The target is the Pullulanase C protein of Gammaproteobacteria.

Target sequence: MKRLREQPQNILTYLSISPVLSGDKLLGYRLNPGKDASLFRQSGLQANDLAIALNGIDLRDQEQAQQALQNLADMTEITLTVEREGQRHDIAFALGDE

Starting nanobody, numbered sequentially along the chain: AVQLQASGGGFVQPGGSLRLSCAASGFIFSLYSMGWFRQAPGKEREFVSYINPLGSTTYYEDSVKGRFTISRDNSKNTVYLQMNSLRAEDTATYYCAADLTYSVRKFRGKVDYWGQGTQVTVSS

Predicted starting complex, target first:
Amino acid sequence: MKRLREQPQNILTYLSISPVLSGDKLLGYRLNPGKDASLFRQSGLQANDLAIALNGIDLRDQEQAQQALQNLADMTEITLTVEREGQRHDIAFALGDE
Amino acid sequence: AVQLQASGGGFVQPGGSLRLSCAASGFIFSLYSMGWFRQAPGKEREFVSYINPLGSTTYYEDSVKGRFTISRDNSKNTVYLQMNSLRAEDTATYYCAADLTYSVRKFRGKVDYWGQGTQVTVSS
Repeated sequence: MKRLREQPQNILTYLSISPVLSGDKLLGYRLNPGKDASLFRQSGLQANDLAIALNGIDLRDQEQAQQALQNLADMTEITLTVEREGQRHDIAFALGDE
Repeated sequence: AVQLQASGGGFVQPGGSLRLSCAASGFIFSLYSMGWFRQAPGKEREFVSYINPLGSTTYYEDSVKGRFTISRDNSKNTVYLQMNSLRAEDTATYYCAADLTYSVRKFRGKVDYWGQGTQVTVSS
């Protein structure tokens, strides 16, 4: 199995990720289970969660989001902030344990 | 590692057609805006076309509008440029590009990832 650090597109096996736009403004990324639902079963994610931050970095700011995604390979932990029913939830993933 | 591999260039007579392809890897393609730029020898690289991640919004430089069509297939991680009614002034190296911005204005100014390019030569 190839590591996410080397081929980040492999996350699409586990997650369906769709941008949510208003015109050219990014509102967040809609998350749903991918072909392999194990990530959703093992995490606090729920279908249709709207991802808005990664390690506290606002994903709706596209310049900051690019930097956060580029630095992902150097991280041992990821905290994803999602909006769900008007409330924010932080969901943590350990990269070194998978 | 990010790779953008453009192909489909070649020699064509004026009035002819070519279809360029750009295969992408190393990033989550469906989150990125894609586009094409071109550079003729001795000239600045110029914007040609843009497509947002959903394929719902496209833009074209005025000199190619009506002749070129950008499209994408997110299941194949590939962006395309259909070039019809080619002219001598379309001769250039064509580069595909990718960026997270969803604003064509920002895309025209700066992009995160560039391909190697493919040569298009339009000559009698």

All structures and binding effects described here are computed predictions, not measurements.

## Candidate 1: Y113N

The starting nanobody is the first reference, the design a candidate must beat. Its Y113, in the CDR3 loop, hydrogen-bonds to Q66 on a target helix. The predicted verdict on Y113N is essentially unchanged binding. The shorter asparagine only grazes Q66, and binder D112 loses its contact with that residue, so these interactions appear dispensable. The reference stands.

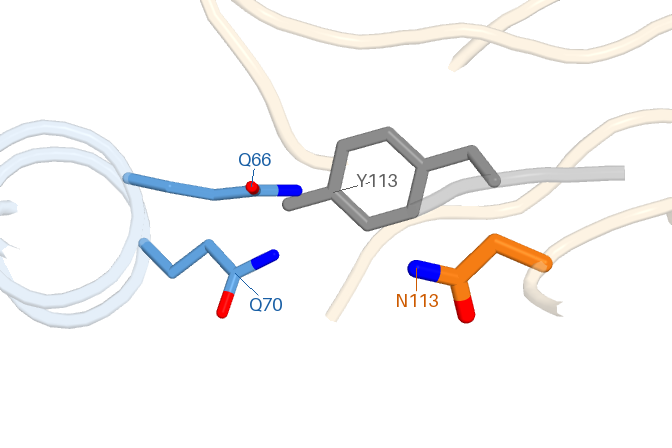
Y113N beside target Q66 and Q70, with the old side chain in gray, the new one in orange and target residues in blue. Each close-up shows one of several predicted models, with close polar atoms joined by dashes; a bond that most other predictions lack is treated as absent in the text.

## Candidate 2: Y102K

Binder Y102, also in CDR3, rests against target P19, L21, D24, L26 and Q62. For the Y102K variant, predicted affinity falls sharply relative to the reference. No reliable bound arrangement emerges, but a flexible, charged lysine is probably a poor substitute for a ring lying on proline and leucines.

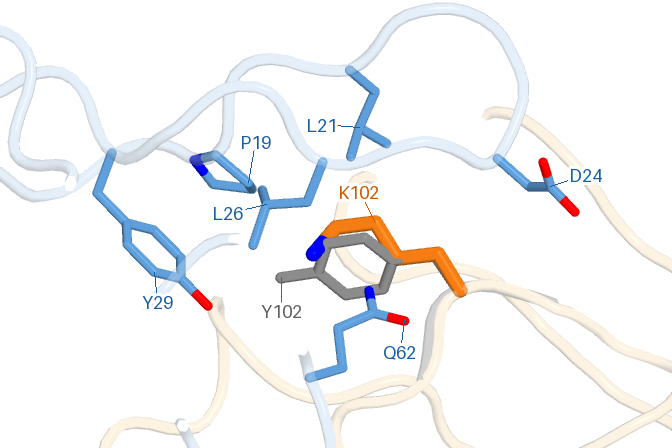
Y102K superimposed on the reference pose, with target P19, L21, D24, L26, Y29 and Q62.

## Candidate 3: Y102W

Tryptophan offers a larger aromatic ring to the patch around target P19, L21 and L26 that binder Y102 covers. With Y102W in place, modelled binding drops steeply. The binder cannot be placed with confidence. Aromatic character alone seems insufficient, perhaps because the indole is too bulky for the site.

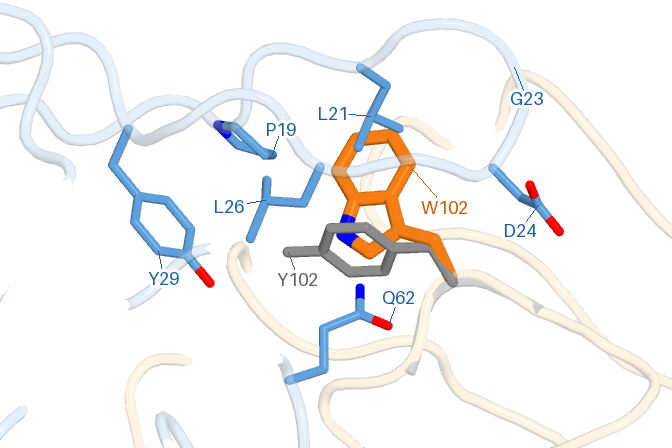
Y102W overlaid on the reference pose, near target P19, L21, D24, L26, Y29 and Q62.

## Candidate 4: Y102L

Leucine presents a smaller, aliphatic side chain to the same largely nonpolar patch. Following Y102L, the nanobody is expected to bind far more weakly, and its position on the target is uncertain. Together, these substitutions suggest that the site depends on the particular shape and chemistry of tyrosine, which stays in the reference.

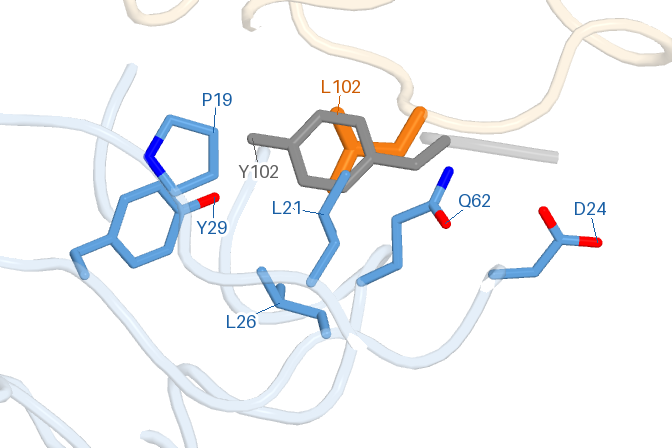
Y102L among target P19, L21, D24, L26, Y29 and Q62.

## Candidate 5: G26L

Binder G26, in CDR1, only brushes target P8 and Q9. If G26L is tested, it is predicted to come out about level with the reference. The leucine finds no lasting partner. Binder F27 gains contacts with target P8, L69 and L72, while binder I28 leaves target L12. These shifts may cancel, and the mutation is not kept.

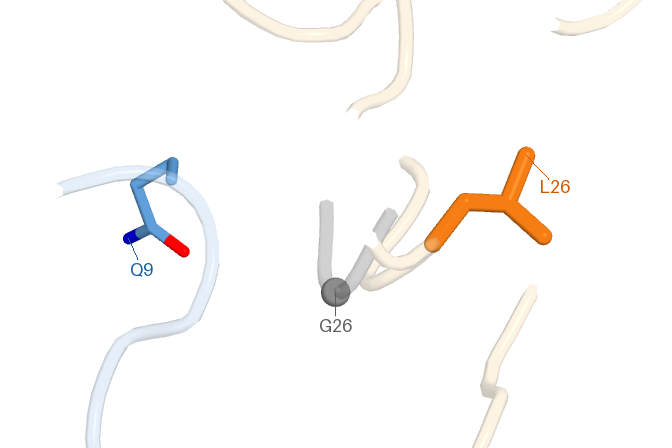
G26L next to target Q9.

## Candidate 6: L31I and T101S

Binder L31, in CDR1, lies against target I17 and Y29, while T101, in CDR3, hydrogen-bonds to target Q62. The computed verdict on L31I with T101S is improved binding, and this candidate becomes the reference.

I31 keeps the same partners, and S101 scarcely reaches Q62. New hydrogen bonds join binder S30 to the backbone of target I17, and binder Y102 to target Y29. The loops may settle better against the target's strands, although this comparison cannot assign the gain to either mutation.

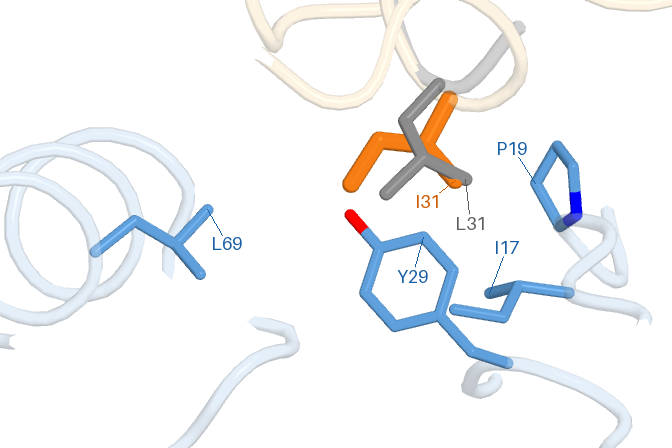
L31I with target I17, P19, Y29 and L69.

## Candidate 7: Y102H and Y113Q

Binder Y102 now contacts target P19, L21, L26 and Q62 and hydrogen-bonds to Y29, while binder Y113 bonds to and leans on target Q66. For the variant carrying Y102H and Y113Q, predicted affinity falls far below that of the reference. There is no dependable pose to inspect. Histidine is the likelier cause, since position 113 tolerates asparagine in candidate 1, but neither mutation is tried alone.

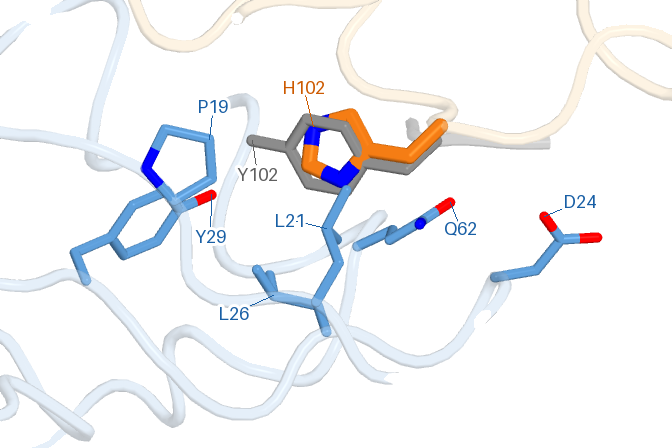
Y102H surrounded by target P19, L21, D24, L26, Y29 and Q62.

## Candidate 8: Y102L

Leucine again replaces binder Y102, this time in a reference where the tyrosine both covers the nonpolar patch and bonds to target Y29. With Y102L in place, computed binding falls heavily, and the complex is poorly defined. Leucine has neither the flat ring nor the hydroxyl, and the mutations at 31 and 101 apparently do not compensate.

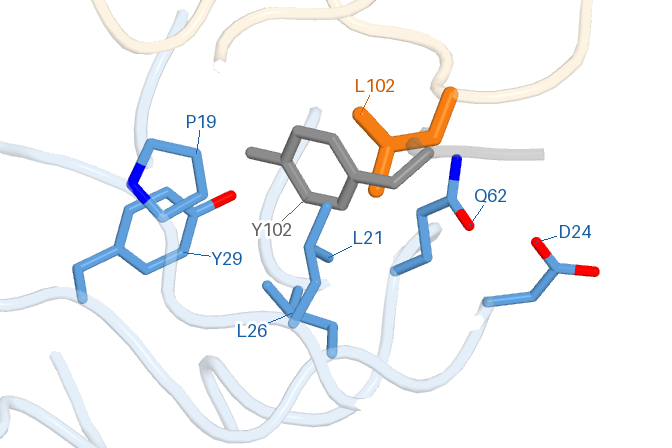
Y102L alongside target P19, L21, D24, L26, Y29 and Q62.

## Candidate 9: S103I

The next CDR3 residue, S103, touches D24 in a target loop. Following S103I, the nanobody is predicted to bind much more weakly. Its new contacts cannot be read reliably. A small hydroxyl side chain is a natural neighbour for a carboxylate, whereas a branched hydrocarbon may crowd it and shield it from water. Serine is retained.

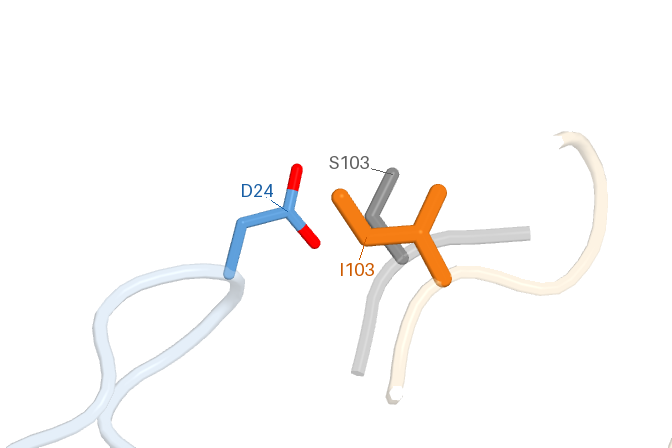
S103I beside target D24.

## Candidate 10: P53L

Binder P53, in CDR2, sits against target P19. If P53L is tested, it is expected to finish far behind the reference. No trustworthy pose is available to show why. Proline plausibly supplies both a compact nonpolar contact and a backbone restraint that the larger, more flexible leucine cannot reproduce.

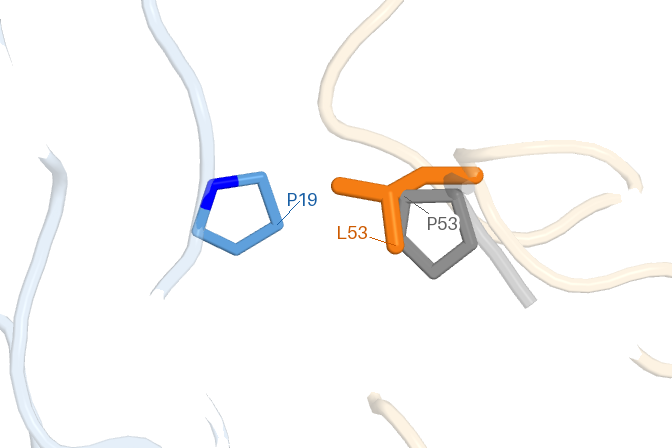
P53L next to target P19.

## Candidate 11: G109S

Binder G109 belongs to CDR3 but makes no persistent contact with the target. The modelled verdict on G109S is little or no change in binding. Serine also stays clear of the target, so a small side chain here seems to be tolerated without contributing. The reference keeps glycine.

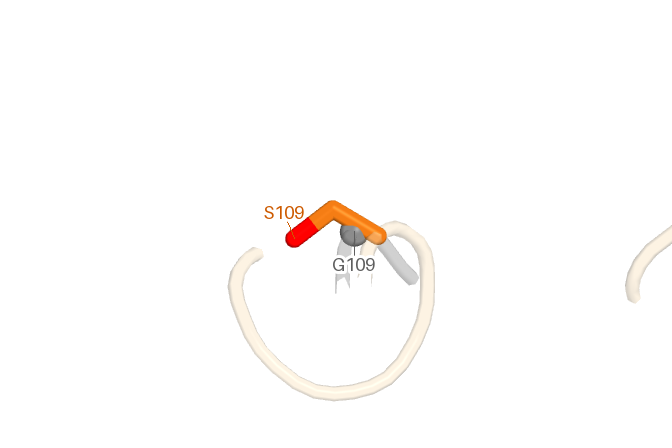
G109S, with no target residue near enough to be drawn.

## Candidate 12: G55A

Binder G55, in CDR2, has no regular partner on the target. For the G55A variant, predicted affinity rises, and the mutation is carried forward. Alanine does not engage the target either, so contacts do not explain the gain. One possibility is that it limits the flexibility of the loop bearing P53 and L54.

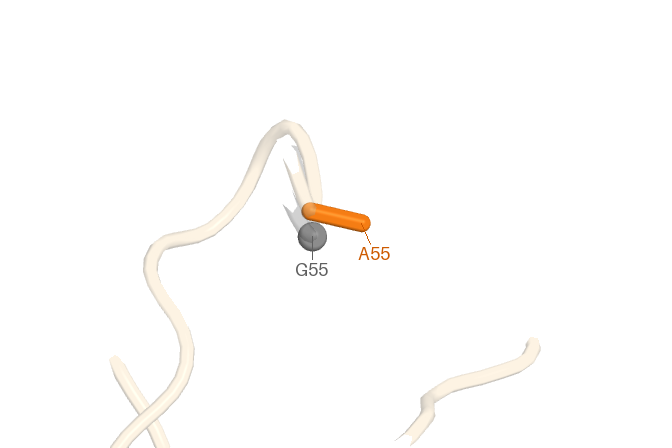
G55A, with no target residue close enough to appear.

## Candidate 13: S30P

Binder S30, in CDR1, hydrogen-bonds to the backbone of target I17. With S30P in place, computed binding rises, making this the new reference. Proline gives up the hydrogen bond and instead nestles against L12 on a target helix. Nonpolar packing, perhaps helped by a stiffer loop, appears to outweigh the lost polar interaction.

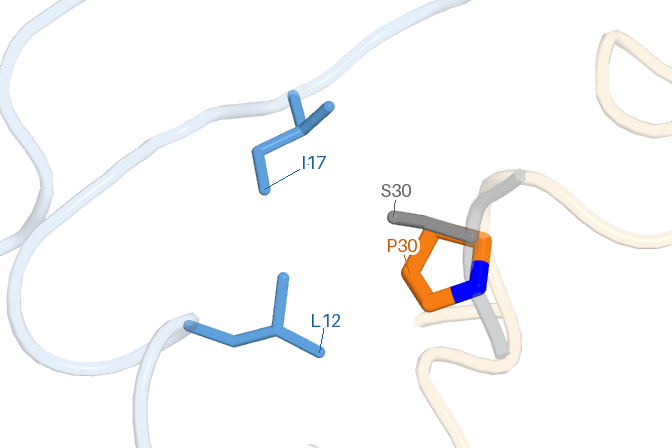
S30P with target L12 and I17.

## Candidate 14: I31L

Binder I31, which contacts target I17 and Y29, returns to its starting identity. Following I31L, the nanobody is expected to bind more weakly. Leucine keeps both partners and also reaches target L69, but binder Y102 loses its contact with target P19. The β-branched isoleucine may seat the binder better as a whole, and it stays. This comparison isolates a benefit of I31 in the current reference, while the effect of T101S remains unknown.

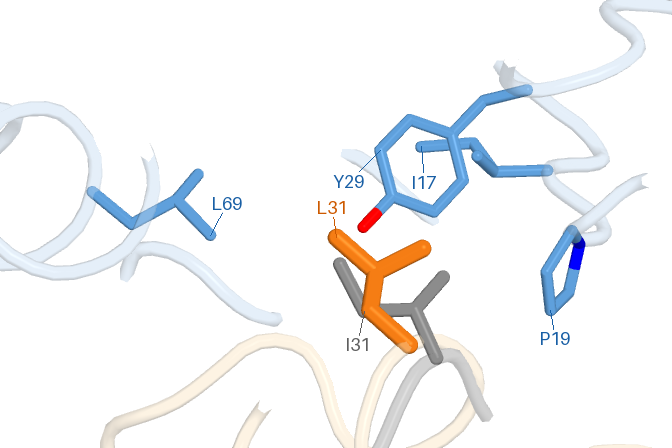
I31L among target I17, P19, Y29 and L69.

## Candidate 15: N52R

Binder N52, in CDR2, makes only glancing contact with target L21. If N52R is tested, the prediction puts it behind the reference. Arginine lies along target L21, hydrogen-bonds to the backbone of G23 and forms a salt bridge with D24, yet binder L54 parts from target P19. The added interactions may not repay that loss and the cost of immobilizing and desolvating a long, charged side chain.

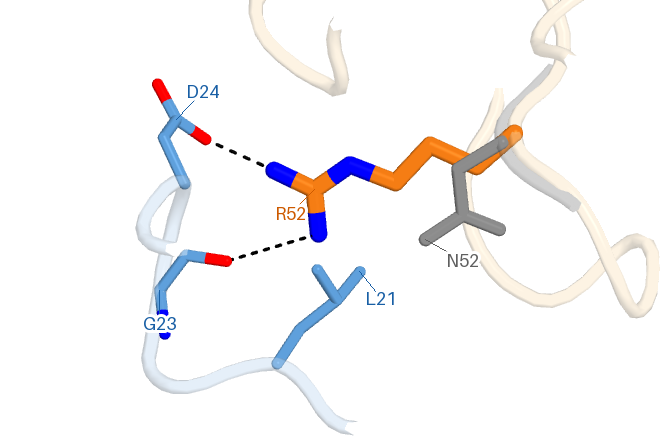
N52R near target L21, G23 and D24.

## Candidate 16: G26V

In the current reference, the backbone of binder G26 hydrogen-bonds to target Q9. The predicted verdict on G26V is greatly reduced binding. Valine hardly meets Q9, and the interface rearranges. Binder F27 gains target P8 and L72, and binder I28 trades target L12 for I17. Packing is also lost between binder Y32 and target Q66, and between binder L54 and target P19.

Glycine probably permits the backbone shape needed to bond with Q9. That bond is absent from the starting design, which may explain why G26L is neutral there.

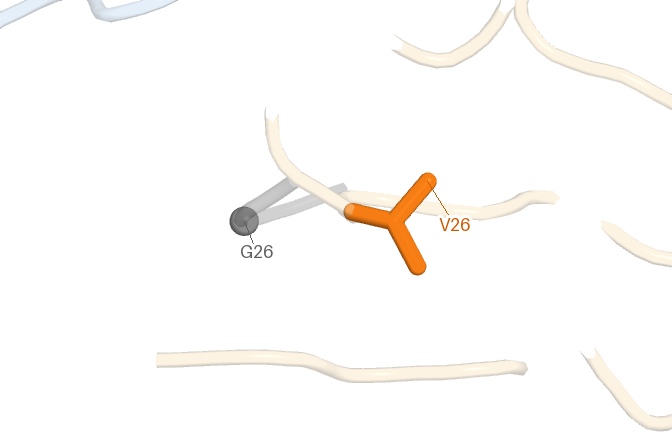
G26V with the reference binder superimposed on the new pose and no target residue close enough to be drawn.

## Candidate 17: G26S and D99Y

Serine replaces binder G26, the backbone partner of target Q9, and tyrosine replaces D99, a CDR3 residue without sustained target contact. For this variant, computed affinity falls markedly. Neither new residue holds on to the target. Binder F27 picks up target P8, while binder I28 moves from target I11 and L12 to L69. The resemblance to G26V suggests a disturbed CDR1, although D99Y may also contribute.

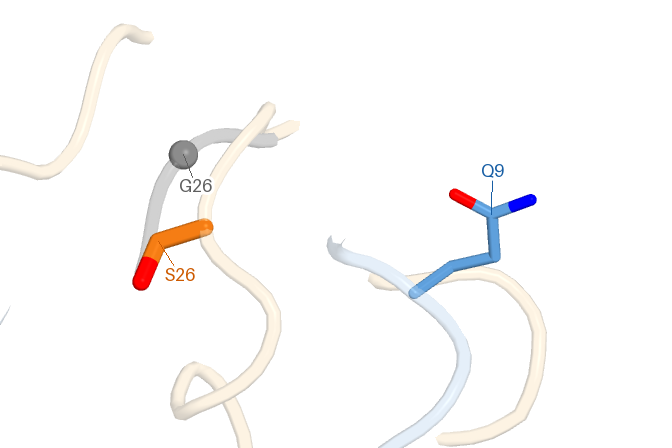
G26S beside target Q9.

## Candidate 18: Y32R

Binder Y32, in CDR1, both hydrogen-bonds to target Q66 and presses against it. With Y32R in place, modelled binding falls. Arginine preserves the hydrogen bond but not the packing, and binder Y102 loses touch with target P19. The tyrosine ring therefore seems to provide support that a polar group alone does not.

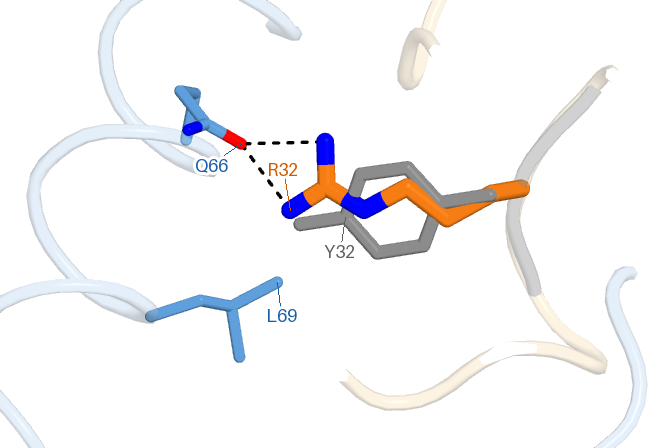
Y32R with target Q66 and L69.

## The final design

The best design is candidate 13, which carries S30P, L31I, G55A and T101S. It is predicted to bind far better than the starting nanobody, and its interface is modelled with confidence.

Final sequence: AVQLQASGGGFVQPGGSLRLSCAASGFIFPIYSMGWFRQAPGKEREFVSYINPLASTTYYEDSVKGRFTISRDNSKNTVYLQMNSLRAEDTATYYCAADLSYSVRKFRGKVDYWGQGTQVTVSS

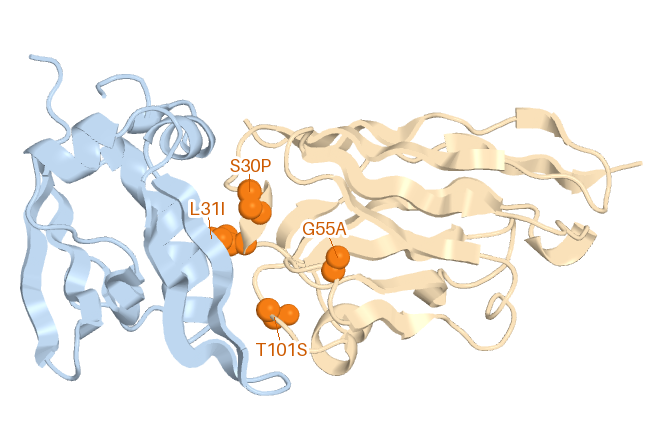
The whole final complex, with the target in pale blue, the binder in pale orange and side chains that differ from the start as orange spheres.

## What this target wants from a binder

The predictions favor closely fitted nonpolar contacts, supported by hydrogen bonds. On the target's strands, binder position 102 calls for tyrosine, which covers target P19, L21 and L26 and bonds to Y29. Binder P53 and L54 also meet target P19, and a small, polar S103 suits target D24. Just outside the interface, alanine is preferred to glycine at binder position 55.

In CDR1, the favored arrangement has G26 bonding through its backbone to target Q9, I28 against target P8, I11 and L12, P30 against target L12, and I31 against target I17 and Y29. Target Q66 is met by binder Y32, L100, D112 and Y113. Here the ring at 32 appears important, whereas 113 accepts asparagine in the starting design.

The predictions argue against replacing binder Y102, adding bulk at 53 or 103, placing arginine at 32 or 52, or disturbing G26 once its backbone bond has formed. They favor modest changes that preserve the existing fit over extra contacts gained at its expense.